Substitutions in a minibinder against a helix-turn-helix protein

Target, a helix-turn-helix conjugative transposon-like domain-containing protein: MKRRKYKYRELLPLAVSDAAQAGDTDAVEQVLRYYEGYINKLCTRTVYDESGCPHACLDEYMKSRLENKLIRAILGVN

Starting binder: QEEEEFLEKILTPIIVRIFYLQKIIRKSPGNPKTYQRAVRILEKMEEIVDEDIDVKEWAERKEEAFEEFIELLKQQ

Modelled complex:
Amino acid sequence: MKRRKYKYRELLPLAVSDAAQAGDTDAVEQVLRYYEGYINKLCTRTVYDESGCPHACLDEYMKSRLENKLIRAILGVN
Amino acid sequence: QEEEEFLEKILTPIIVRIFYLQKIIRKSPGNPKTYQRAVRILEKMEEIVDEDIDVKEWAERKEEAFEEFIELLKQQ
């Protein structure tokens, strides 16, 4: 049986998603907090030091831009 | 200019599609085919987030998942 519950990562509650899409500022903030881990990972670059060791480096400018794009997309104001 | 295209063409589609896939999953517990398809596509998209896969490499190797997402939306 290939049916797999998505229990290893908590799903954003539907009520929060719906409220955010309706413009509820508190819900929008909850969406951003929920997706912060995804956004941080997507905006993190691997930088190698002089010894060749990898270091994660978060691009905060790109993070801010991506958060803004997500908000615009869920509100439908592209 | 190149950073803007990376943001627009790679990063934004990933996070926006994850958002909508999760919403589809929450709306479809009584539709096993839609639920299972959405979960499968979401898991492919999240490999970048959960595993240290380069975003550019992920996009190149996971084009099929993007096509499946588009097909799922057409059925909605």

The binder's first helix lies across a largely hydrophobic target surface that includes Tyr35, Tyr38, Leu42, Met62, Leu66 and Leu70. Target Arg65 and Lys69 flank one end, and Ser17, Asp18 and Gln21 the other. The binder's second helix and the loop after it add contacts along the edge. All structures and effects on binding here are computed, not measured.

The first mutant combines Phe19→Trp and Glu43→Thr. Phe19, in the first helix, rests against target Ser17, Gln21, Tyr35 and Ile74, while Glu43, in the second, pairs with target Arg4. Predicted affinity is essentially unchanged, and the starting design stays. The tryptophan trades target Ser17 for Leu70, and the threonine makes no lasting contact. Either both changes are tolerated or their effects cancel.

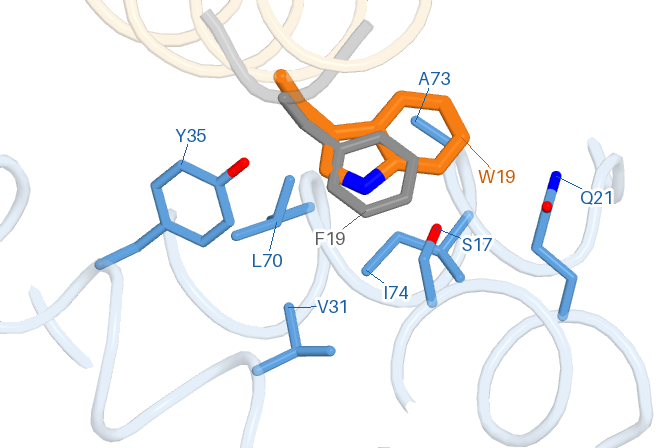
Phe19→Trp near target Gln21, Tyr35 and Ile74, with the old side chain gray, the new one orange and target residues blue. Here and below, any dashes link polar atoms that lie close in one sampled model; the discussion ignores those that don't recur across predictions.

Glu8→Ile and Val49→Ala alter a first-helix salt bridge to target Lys69 and a loop contact with target Tyr38 and Lys41. The modelled interface deteriorates sharply, leaving no reliable binding arrangement. Lost charge pairing may be responsible, but the substitutions cannot be separated.

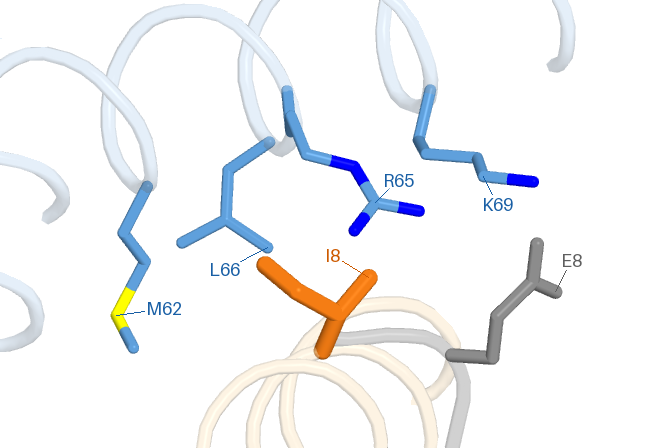
Glu8→Ile beside target Arg65 and Lys69.

Next come Arg26→Leu and Asp52→Pro. Arg26, late in the first helix, touches target Leu11, and the loop residue Asp52 grazes target Lys41. Predicted affinity rises, making this the best design so far. Leu26 reaches target Arg4, Leu11, Pro13 and Leu14. Pro52 has no stable contact, but binder Asp50 now pairs with target Lys41. Broader nonpolar packing or a stiffer loop could explain the gain.

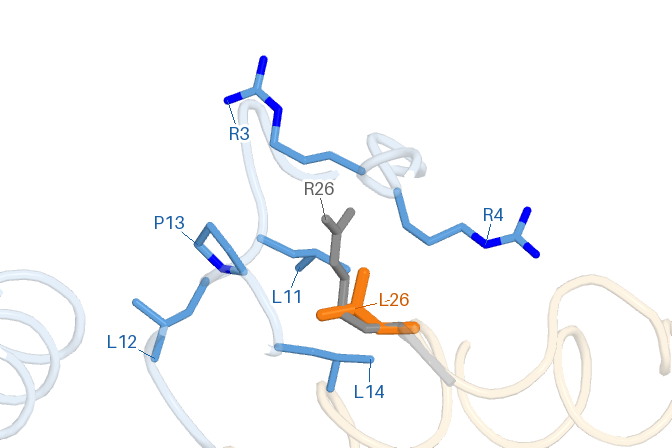
Arg26→Leu near target Arg4, Leu11, Pro13 and Leu14.

Leu7→Gln is paired with Glu46→Ile. Leu7, early in the first helix, nestles among target Met62, Arg65, Leu66 and Lys69, and Glu46, in the second, hydrogen-bonds to target Tyr38. Predicted affinity falls steeply, and the complex cannot be modelled with confidence. A polar amide probably suits Leu7's greasy surroundings poorly, though the lost hydrogen bond may also count.

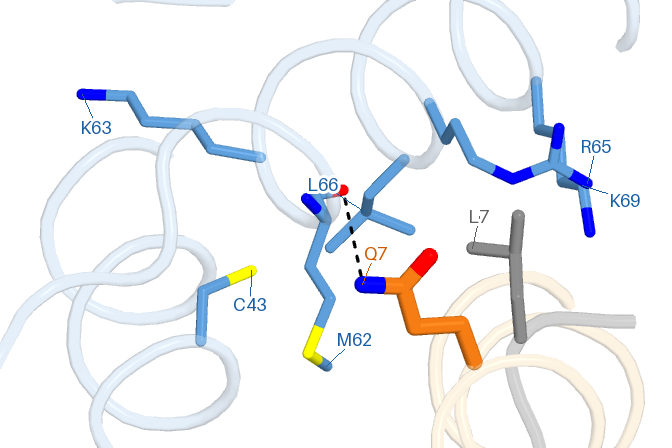
Leu7→Gln among target Met62, Arg65, Leu66 and Lys69.

Another mutant carries Gln22→Phe, Lys27→Phe, Glu43→Trp and Trp58→Arg. Gln22 hydrogen-bonds to target Tyr34, Tyr35 and Tyr38, while Lys27, Glu43 and the third-helix Trp58 touch target Leu14, Lys7 and Leu42, respectively. The modelled interface deteriorates badly, and the binder's placement becomes uncertain. Phenylalanine cannot replace the glutamine's hydrogen bonds, but any of these changes could contribute.

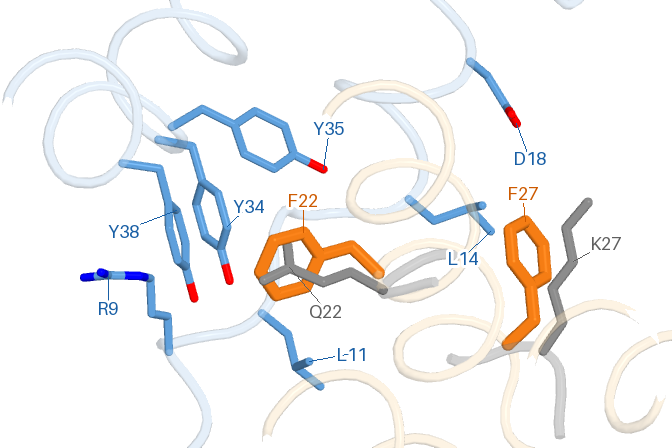
Gln22→Phe and Lys27→Phe near target Leu14, Tyr34, Tyr35 and Tyr38.

Leu42→Lys changes a second-helix residue with no consistent target contact. There is a large fall in predicted affinity. The lysine only brushes target Leu11, while binder Leu7 and Val16 lose target Lys69 and Leu70. Since the old residue had no contact to lose, the charge may disturb the packing of the binder's own helices.

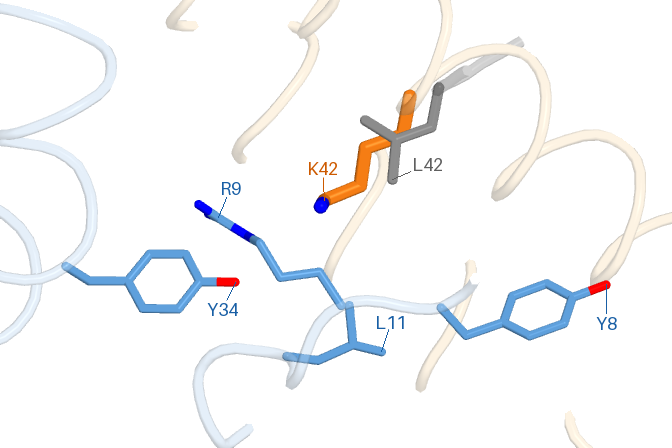
Leu42→Lys near target Tyr8, Arg9 and Leu11.

Phe19→Tyr, Lys23→Arg, Leu26→Asn and Arg40→Lys arrive together. Phe19 holds its original contacts, Lys23 bonds with target Asp18 and Gln21, Leu26 lies against target Leu11 and its neighbours, and Arg40 has no regular partner. The modelled interface improves, and all four are carried forward. Tyr19 hydrogen-bonds to target Ser17 and Gln21. Arg23 bonds to both while keeping the Asp18 salt bridge, Asn26 bonds to the backbone of target Leu12, and Lys40 stays free. This richer polar network plausibly helps, although no substitution can be credited alone.

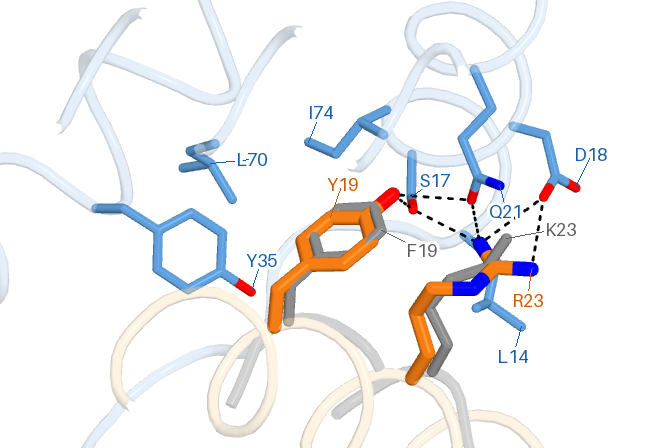
Phe19→Tyr and Lys23→Arg beside target Ser17, Asp18 and Gln21.

Leu7→Gln returns with Val39→Leu. Leu7 still sits against target Met62 and Leu66, and Val39, in the second helix, touches target Tyr6. Predicted affinity falls far below that of the best design so far, and no dependable complex emerges. Both Gln7 mutants behave alike, suggesting a need for a hydrophobic residue here, though neither isolates it.

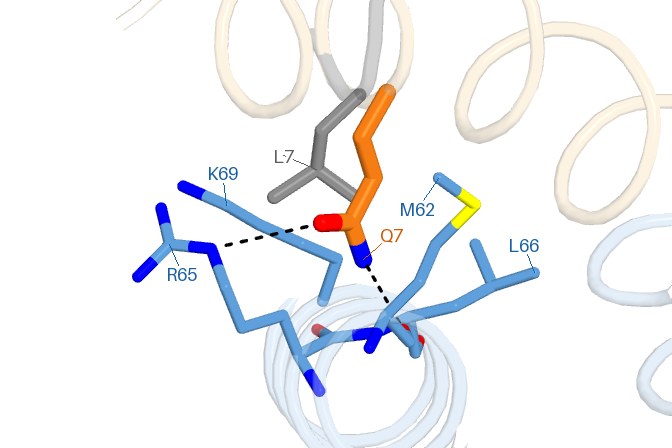
Leu7→Gln near target Met62 and Leu66.

Ile25→Ala and Glu46→Phe replace a light contact with target Tyr6 and Leu11 and the hydrogen bond to target Tyr38. The modelled interface deteriorates greatly. Ala25 loses touch, and Phe46 settles against target Tyr6, Tyr35 and Tyr38. The binder shifts, breaking hydrogen bonds from its Tyr19 to target Gln21 and its Gln22 to target Tyr38. The bulky ring may pry it out of position.

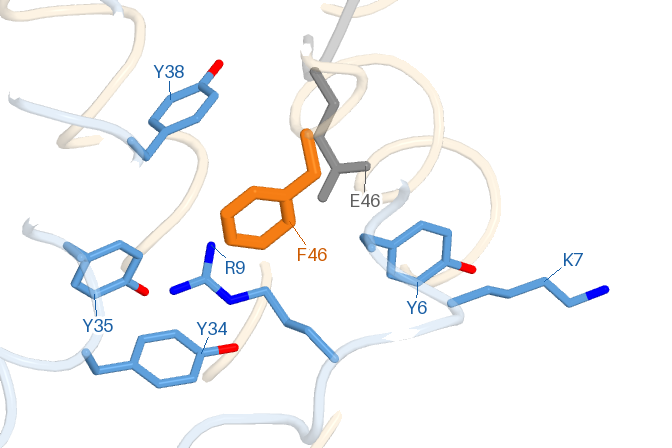
Glu46→Phe among target Tyr6, Tyr35 and Tyr38.

Leu42→Arg alters a side chain that now touches target Tyr6. Predicted affinity falls heavily. The arginine meets target Tyr8 instead, and binder Gln22 loses its hydrogen bonds to target Tyr35 and Tyr38. As with lysine, a long charged side chain seems to unsettle the interface indirectly.

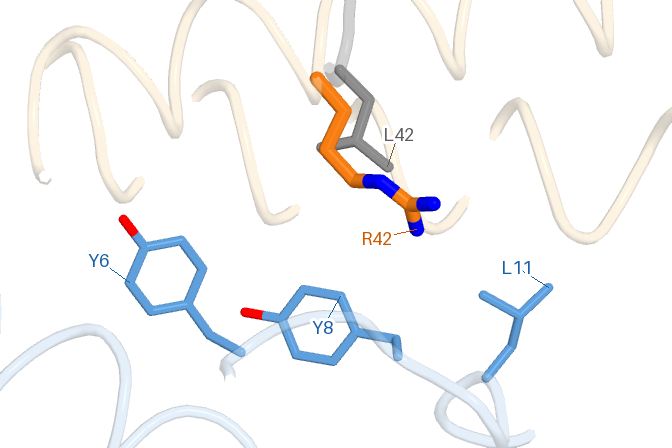
Leu42→Arg near target Tyr6, Tyr8 and Leu11.

Glu4→Trp replaces the salt bridge to target Arg65 near the start of the first helix. The modelled interface deteriorates. The tryptophan just skims that arginine, apparently too little to make up for the lost charge pair.

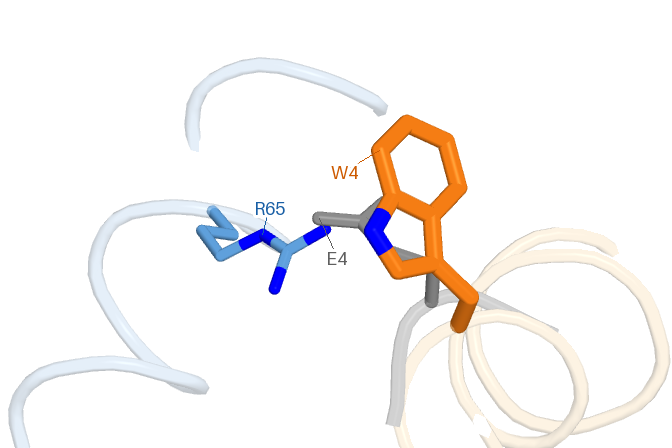
Glu4→Trp beside target Arg65.

Glu8→Tyr, Val16→Ala, Ile18→Met and Lys27→Ala all lie in the first helix, where the old residues meet target Lys69, Ala73, Tyr38 and Leu14, respectively. Predicted affinity falls drastically, with no trustworthy placement of the binder. Losing the Glu8 salt bridge again accompanies a collapse, but reduced packing by the alanines could matter as much.

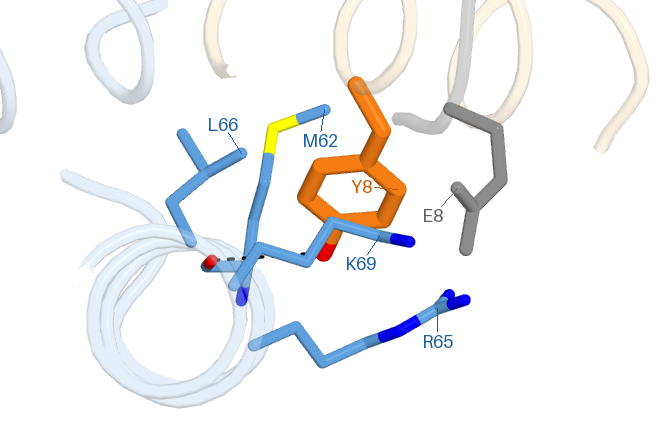
Glu8→Tyr near target Arg65 and Lys69.

The next mutant has Ile18→Leu, Val39→Met, Leu42→Ile and Glu43→Ile. Ile18 contacts target Tyr38, Val39 and Leu42 touch target Tyr6, and Glu43 pairs with target Lys7. The result is a much poorer modelled interface. Leu18 adds target Tyr35 and Met39 keeps Tyr6, but both new isoleucines lose contact, and binder Tyr19 and Gln22 each lose a hydrogen bond. Side-chain shape may matter alongside hydrophobicity, though the lost salt bridge clouds that reading.

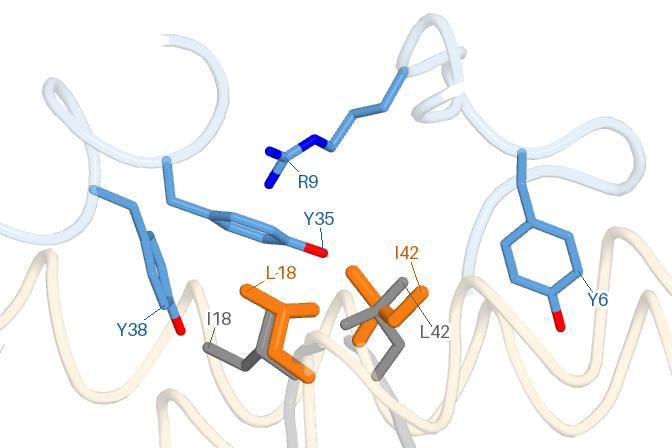
Ile18→Leu and Leu42→Ile near target Tyr6, Tyr35 and Tyr38.

Val49→Pro changes the loop residue lying against target Tyr38, Lys41 and Leu42. Predicted affinity rises, and this becomes the best design so far. The proline makes no persistent contact. Binder Ile14 gains target Tyr38 and binder Tyr19 gains target Leu12 and Val31, while some hydrogen bonds disappear. The contacts give no clear explanation, but proline may hold the loop in a favorable shape.

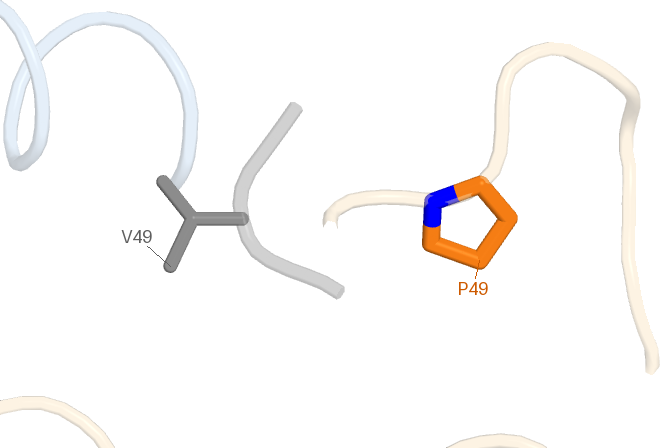
Val49→Pro, with the old binder laid onto the new pose and no target residue close enough to draw.

Glu4→Tyr revisits the partner of target Arg65. Predicted affinity falls. The tyrosine leans on target Tyr61, and binder Glu8 takes up a salt bridge with Arg65. Together with the tryptophan result, this suggests that position 4 is better served by an acid than by an aromatic ring.

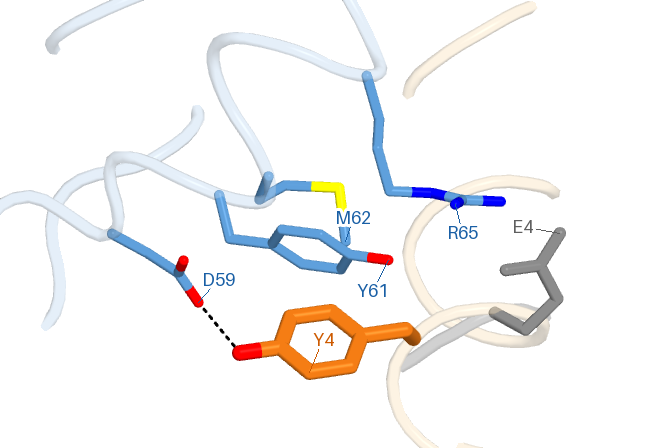
Glu4→Tyr near target Tyr61 and Arg65.

Leu42→Arg is tried in the Pro49 background, where the leucine touches target Arg9. The modelled interface deteriorates severely. The arginine makes only glancing contact with target Tyr8 and Leu11, and hydrogen bonds from binder Tyr19 to target Gln21 and binder Gln22 to the target Leu12 backbone vanish. Disturbed helix packing would fit every variant here, and repulsion from target Arg9 may add to the cost.

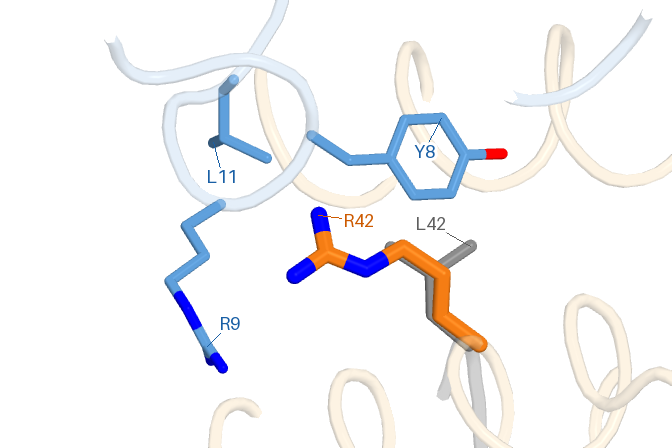
Leu42→Arg near target Tyr8, Arg9 and Leu11.

The best design overall carries Phe19→Tyr, Lys23→Arg, Arg26→Asn, Arg40→Lys, Val49→Pro and Asp52→Pro. Its interface is confidently modelled, and its predicted affinity is far above that of the start.

Final binder: QEEEEFLEKILTPIIVRIYYLQRIINKSPGNPKTYQRAVKILEKMEEIPDEPIDVKEWAERKEEAFEEFIELLKQQ

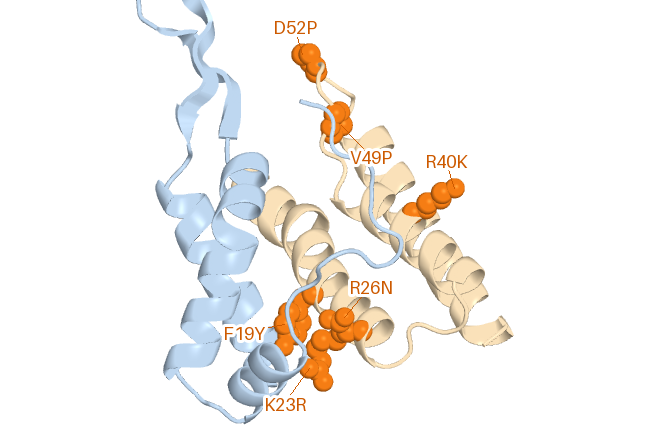
The final complex, with the target pale blue, the binder pale orange and the side chains that differ from the start as orange spheres.

The predictions favor a first helix with hydrophobic side chains at binder positions 7, 11, 15 and 18, covering target Met62, Leu66, Leu70, Tyr35 and Tyr38, although positions 11 and 15 were never varied. At one end they favor glutamates at 4 and probably 8, facing target Arg65 and Lys69. At the other they favor binder Tyr19, Gln22, Arg23 and Asn26, which together bond to target Ser17, Asp18, Gln21, Tyr34 and the Leu12 backbone. Further along the binder, they favor leucine at 42, proline at 49 and, less certainly, glutamate at 46 and proline at 52. They argue against a positive charge at 42 and an aromatic ring at 4. On evidence from combined substitutions only, glutamine at 7 and nonpolar replacements at 8, 22 and 46 are also best avoided.